# Designing a nanobody against a HypC family chaperone

An asparagine on a helix of the HypC/HybG/HupF family hydrogenase formation chaperone from Ignisphaera aggregans takes two hydrogen bonds from the starting nanobody. Nothing here has been assayed: all structures and effects on binding are a model's predictions.

Target sequence: MCLGVVGRVEEIMDMVAKVNIGGAIVEVINAIEDLAVGDLVIVHAGLAIEKISREGLIDNIVLFYDIQKYHYIANGYSEEEAARMALNDIVSYGAELGISVDEIISRISLSSRYEKYFGDKC

Starting nanobody: EVQLVESGGGLVQPGGSLRLSCTASGMDVREYLSGWYRQAPGNQRELAATIGIDGKLIYADSVKGRFTISRDKNTVYLQMNSLKPEDTAVYYCHLLDLSDVDNVKQYWGQGTQVTVSS

In silico complex, binder last:
Amino acid sequence: MCLGVVGRVEEIMDMVAKVNIGGAIVEVINAIEDLAVGDLVIVHAGLAIEKISREGLIDNIVLFYDIQKYHYIANGYSEEEAARMALNDIVSYGAELGISVDEIISRISLSSRYEKYFGDKC
Amino acid sequence: EVQLVESGGGLVQPGGSLRLSCTASGMDVREYLSGWYRQAPGNQRELAATIGIDGKLIYADSVKGRFTISRDKNTVYLQMNSLKPEDTAVYYCHLLDLSDVDNVKQYWGQGTQVTVSS
């Protein structure tokens, strides 16, 4: 699964959809069968590539944990501090979306997901 | 043993204000992801506000502009203005210890009732 931004579908015009991303309407190519107005979608490179389910939203949040941790390490934080700051970021984001701390933590504690994901390139 | 003590709940008319306090003896709450959650009867517990270890503030859309979260060393506050009947809920203080990602600890208060009714 490739990383993308989440948007809400406002209008569908055949092969094009208007998607609300953070209050801005963006026209994207619709690569999704059965897309409907009101759906939440992942947008990448001008494409609406996937409808997001609750499980997909959780997976997206967990993936951002790894990305944030890597970002902090690259900016000179120790692994321990980077993990703490990354977890603070994604727990706060998940709480805003109604996703429990326990749900996020259980997903993060699964080993090897980071290496498996980036090893496959997506 | 860590205990969180909430206070400041009560009955208030629509448009009124309340200030909730959560005192954590023996803890520096600024080292924790701190927050207030609420639960109305029949609903799931939901976020009202958080303040991160980095000081970032996040509010639920339903309370933004009306509620303000803050803290000092041992107390987390929630200032609730322009209260509506929809804000009626039990409000819970929450602290999250993120110092060890393999052993995350959560602390919840017992809750304080806020009732907004004419």

That asparagine is target N88. Numbering runs sequentially along each chain, without an antibody scheme. Every change is made in the nanobody, and each design is compared with the parent sequence, the best so far. Changes carry forward only where stated.

## The loops around target N88

Problem: Design 1 changes I to F at position 53 and S to G at 99. I53 rests against target R84 and N88, its backbone hydrogen-bonding to N88, while S99 grazes target E80 and R84. What happens?

Solution: Predicted affinity decreases, and no reliable pose emerges. The ring may crowd the helix, or glycine may loosen CDR3.

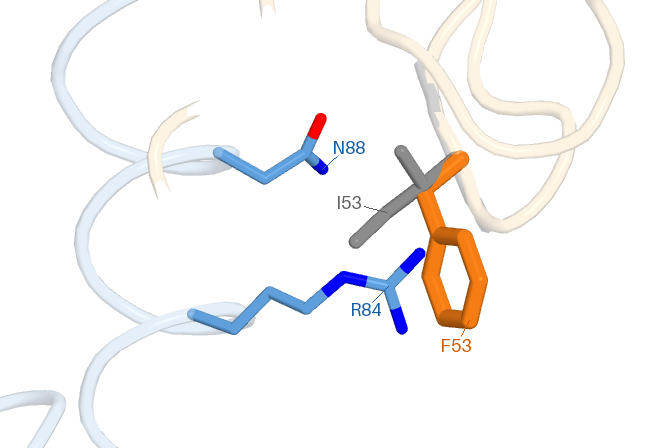
I to F at 53 beside target R84 and N88, with the old side chain gray, the new orange and target residues blue. Throughout, dashed lines are the polar contacts of just the one model drawn; a bond that most other predictions lack is treated as absent in the text.

Problem: Design 2 changes L to F at 33, which lies against target V91, and G to Q at 52, which skims target N88. Do larger residues help?

Solution: This is a poorer predicted binder, with uncertain placement. Either addition could overfill the space beside the helix.

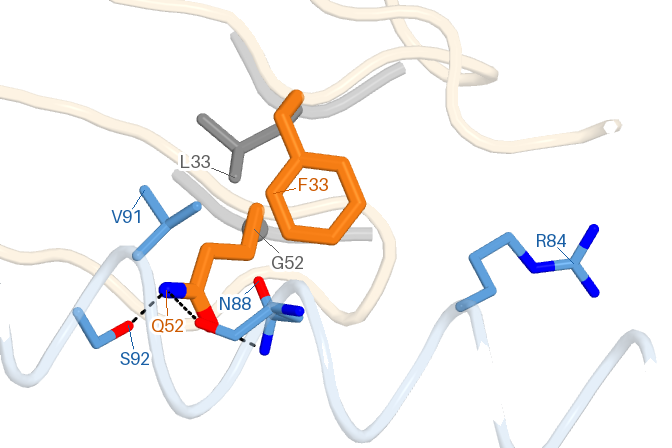
L to F at 33 and G to Q at 52, near target N88 and V91.

Problem: Binder L98 nestles against target L87 and N88. How does design 3, L to F at 98, fare?

Solution: The change is computed to be unfavorable, and the pose becomes unreliable. Both residues are hydrophobic, so size or shape probably matters.

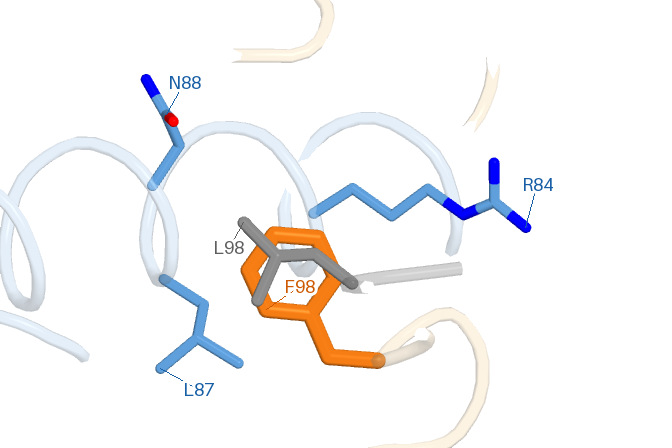
L to F at 98, with target R84, L87 and N88.

Problem: Binder V104 contacts target I105. What does design 4, V to T at 104, do?

Solution: Predicted affinity is about unchanged. Threonine still meets I105, probably because its branched shape resembles valine's.

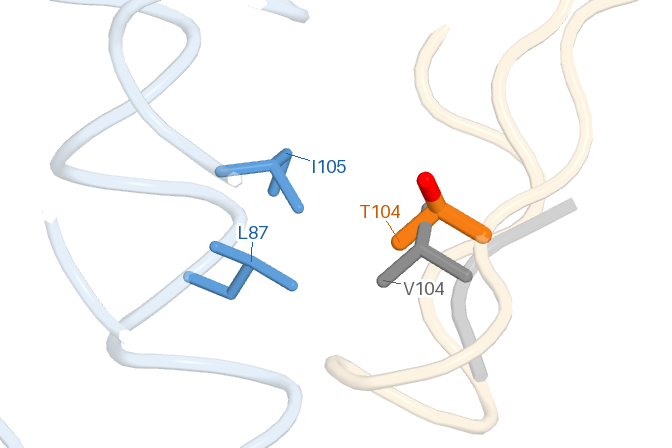
V to T at 104, with target L87 and I105.

## CDR2 and the neighboring loops

Problem: Design 5 changes G to M at 52, near target N88, and I to R at 58, which leans on target S92 and E96. What follows?

Solution: The result is a poorer predicted binder with no dependable pose. Arginine could in principle pair with E96, but its own effect cannot be separated from methionine's.

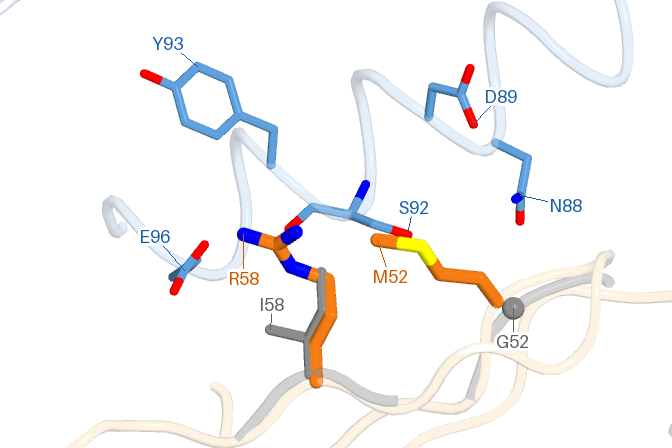
G to M at 52 and I to R at 58, near target N88, S92 and E96.

Problem: Design 6 changes E to D at 31, whose backbone hydrogen-bonds to target R84, and L to M at 98, against target L87 and N88. Do these similar residues serve?

Solution: Predicted affinity decreases, leaving the docking uncertain. Unbranched methionine may fit less snugly, though aspartate could also be responsible.

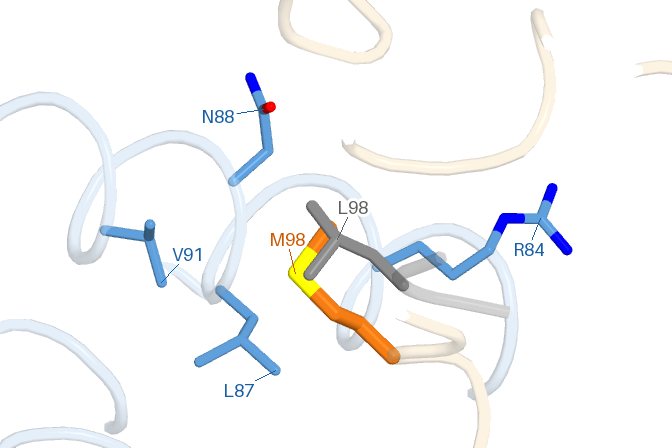
L to M at 98, with target L87, N88 and V91.

Problem: Design 7 changes G to W at 52, beside target N88, and L to V at 96, which touches target V91 and V101. What is the net effect?

Solution: The pair is computed to be unfavorable, without a trustworthy pose. Tryptophan may collide with the helix, or valine may fall short of its partners.

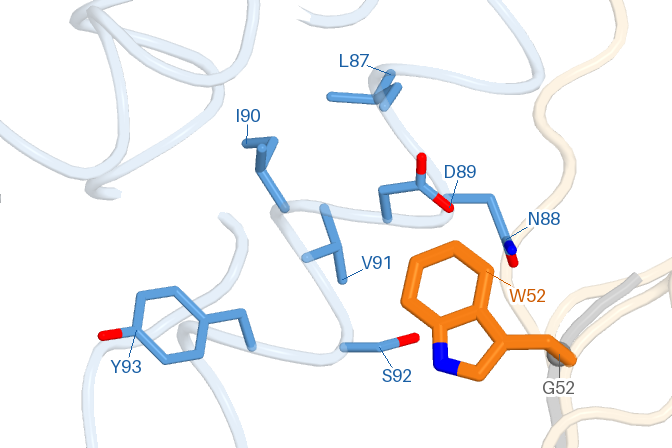
G to W at 52, along target L87 to Y93.

Problem: Design 8 changes only G to R at 52, where glycine just brushes target N88. How does arginine do?

Solution: It gives a poorer predicted binder that cannot be placed confidently. Despite acidic target D89 nearby, this position seems to need glycine's small size or backbone freedom.

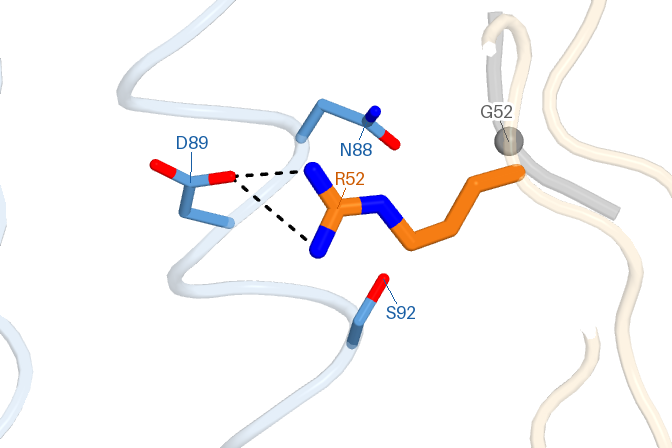
G to R at 52, with target N88, D89 and S92.

Problem: Design 9 changes G to T at 52, by target N88, and Q to I at 106, which contacts target V101 and hydrogen-bonds to target D102. Which way does it go?

Solution: Predicted affinity decreases, and no convincing pose remains. Isoleucine's side chain cannot make that hydrogen bond, but losing glycine may be enough.

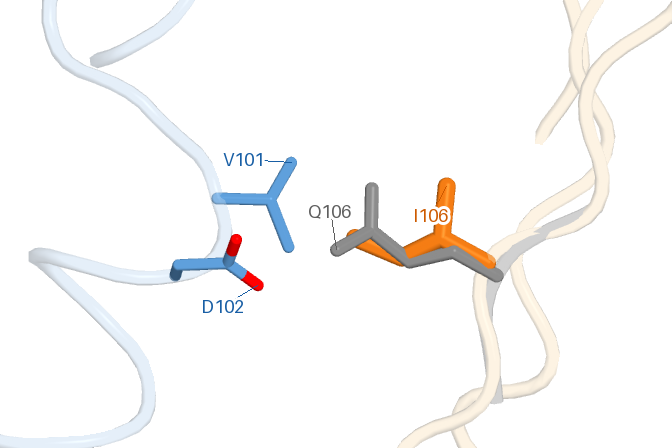
Q to I at 106, with target V101 and D102.

Problem: Design 10 changes I to L at 58, against target S92 and E96, and V to L at 101, against target L87. Are these hydrophobic residues interchangeable?

Solution: Together the changes are computed to be unfavorable, and the pose is doubtful. Leucine's different branching may suit one site badly, but no contacts show which.

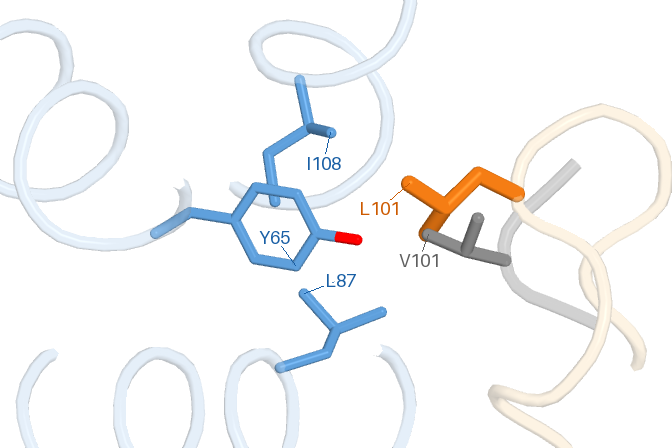
V to L at 101, with target Y65, L87 and I108.

Problem: Design 11 changes E to D at 31, backbone-bonded to target R84, and L to I at 33, on target V91. How does CDR1 respond?

Solution: This is a poorer predicted binder, lacking a settled pose. Either the shorter acid or isoleucine's branch near the backbone could disturb the loop.

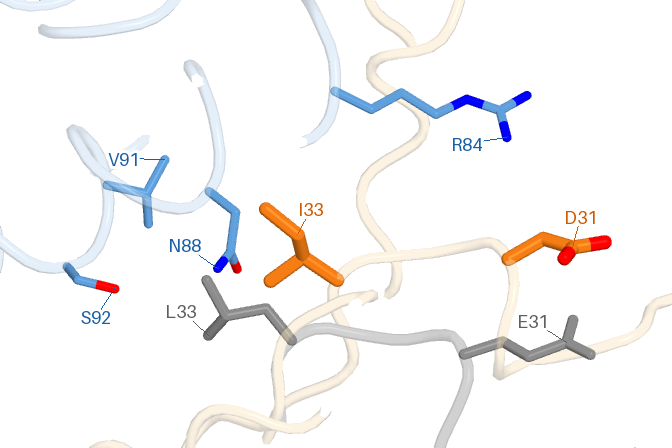
E to D at 31 and L to I at 33, near target R84, N88 and V91.

## Along the helix, from target A83 to E96

Problem: Binder T50 has no consistent contact with the target. Does design 12, T to L at 50, matter?

Solution: Predicted affinity increases, and this becomes the parent sequence. Leucine lightly touches target S92 and A95, perhaps filling a gap that threonine leaves open.

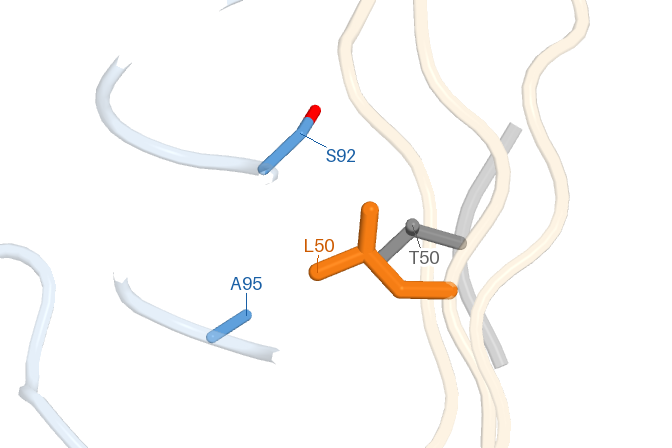
T to L at 50, with target S92 and A95.

Problem: Binder L96 sits against target V91 and V101. What comes of design 13, L to H at 96?

Solution: The change is computed to be roughly neutral, so leucine stays. Histidine keeps target V101 and hydrogen-bonds to target D102, but loses V91. Elsewhere, binder L33 trades target N88 and V91 for target V101, binder I58 and V101 reach target A95 and I108 respectively, and binder E31 loses its backbone bond. Gains and losses appear to cancel.

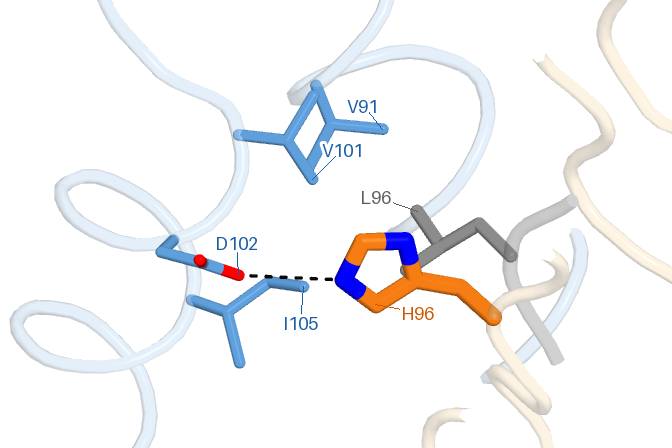
L to H at 96, with target V91, V101 and D102.

Problem: Design 14 changes I to T at 58, on target S92 and E96, and V to T at 101, on target L87. What do two hydroxyls bring?

Solution: They give a better predicted binder and the new parent sequence. Binder T58 keeps only E96, while binder T101 touches target A83, R84 and L87. That broader contact may explain the gain, though neither change is tested alone.

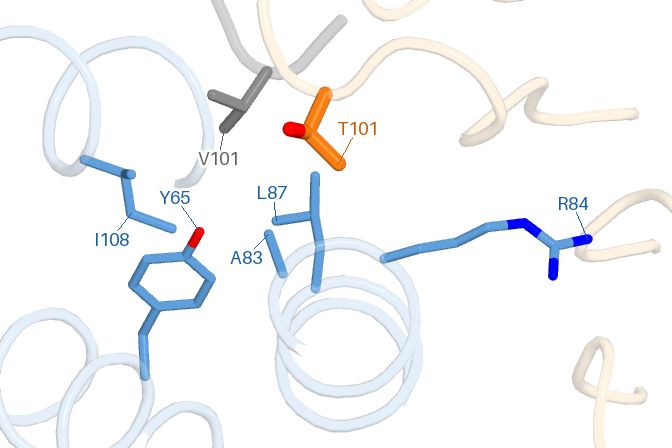
V to T at 101, with target A83, R84 and L87.

Problem: Binder T58 now contacts just target E96. How does design 15, T to H at 58, compare?

Solution: The change is computed to be favorable and joins the parent sequence. Histidine lies against target S92, Y93 and E96 and hydrogen-bonds to E96. Its ring probably suits this polar patch by combining a flat packing surface with a hydrogen-bond donor.

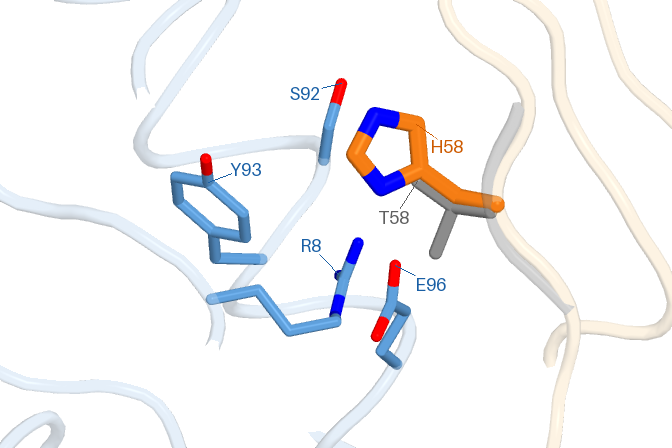
T to H at 58, with target S92, Y93 and E96.

## The flanks of CDR2 and CDR3

Problem: Design 16 changes G to A at 52, which grazes target N88 and S92, and V to P at 104, on target I105. What is the effect?

Solution: Predicted affinity decreases sharply, with no credible pose. Even a methyl group may be too much at 52, or proline may distort CDR3.

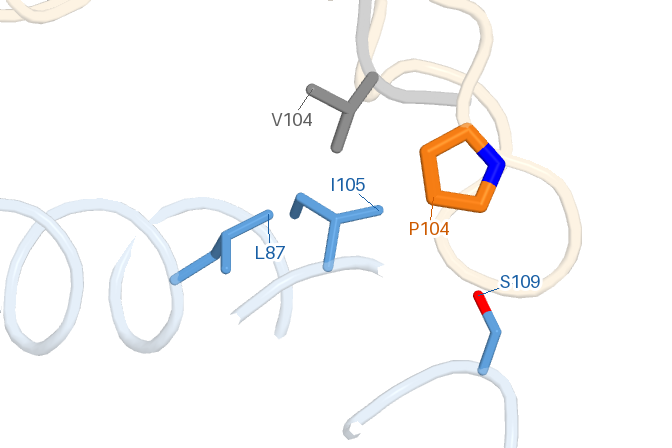
V to P at 104, with target L87, I105 and S109.

Problem: Design 17 changes K to R at 56, which skims target N20, G22 and G23, and Y to S at 59, which skims target E96. Do such marginal positions count?

Solution: This is a better predicted binder, and both changes enter the parent sequence. Binder R56 settles against target G22 and G23, forms a salt bridge with target D89 and hydrogen-bonds to target Y93. Binder S59 still only brushes E96. Arginine's broad charged group is the likelier cause, but the changes are not separated.

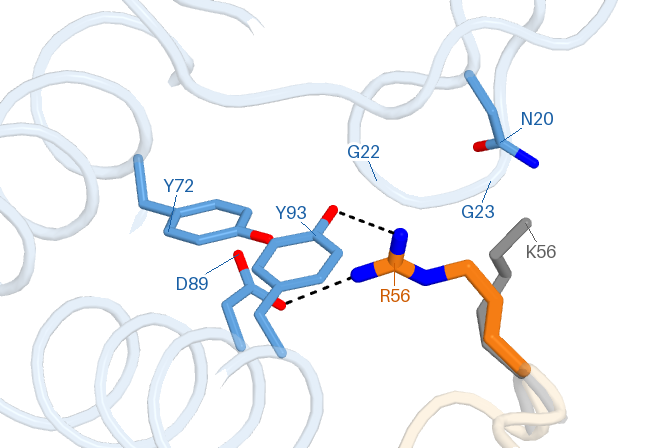
K to R at 56, with target G22, G23, D89 and Y93.

Problem: Design 18 makes V to P at 104 alone, again opposite target I105. What does proline do by itself?

Solution: Predicted affinity holds about level, so valine stays. Proline keeps the I105 contact, binder L96 and Q106 also reach I105, and L96 loses target V101. This points to alanine at 52 as the trouble in design 16, although the parent sequence differs.

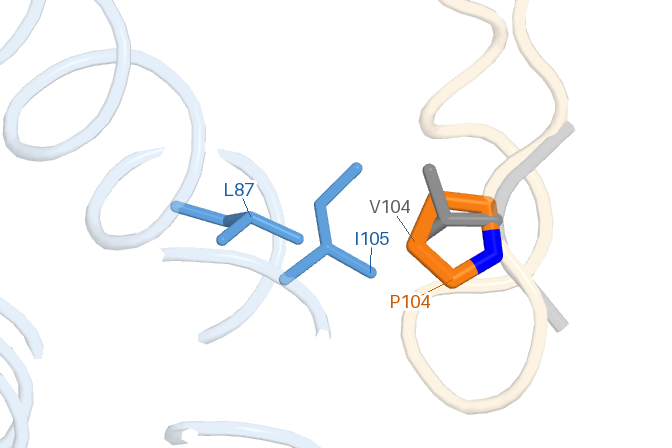
V to P at 104, with target L87 and I105.

## What this target wants

Design 17 is the best overall, carrying L50, R56, H58, S59 and T101. It is a far better predicted binder than the start, with a moderately confident interface.

Final nanobody: EVQLVESGGGLVQPGGSLRLSCTASGMDVREYLSGWYRQAPGNQRELAALIGIDGRLHSADSVKGRFTISRDKNTVYLQMNSLKPEDTAVYYCHLLDLSDTDNVKQYWGQGTQVTVSS

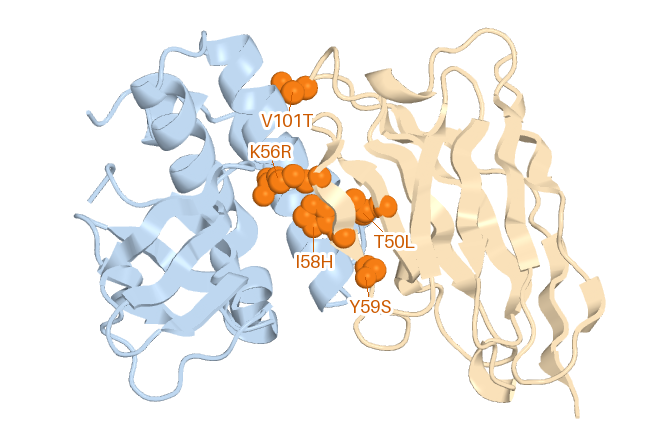
The final complex, with the target pale blue, the binder pale orange and changed side chains as orange spheres.

The predictions favor aliphatic binder residues along the helix: L33 and L96 on target V91, L98 on L87 and N88, L47 on A95, and L50 on S92. Binder I53 and D54 supply the hydrogen bonds to target N88, and binder Q106 supplies one to target D102.

Around these contacts, the predictions favor polar side chains with matching partners: arginine at 56 for target D89 and Y93, histidine at 58 for target E96, and compact threonine at 101 beside target L87. Binder position 104 tolerates valine, threonine or proline.

They argue against phenylalanine at 98 and against replacing binder G52. Every design lacking that glycine is a poorer predicted binder, although only arginine is tested there alone.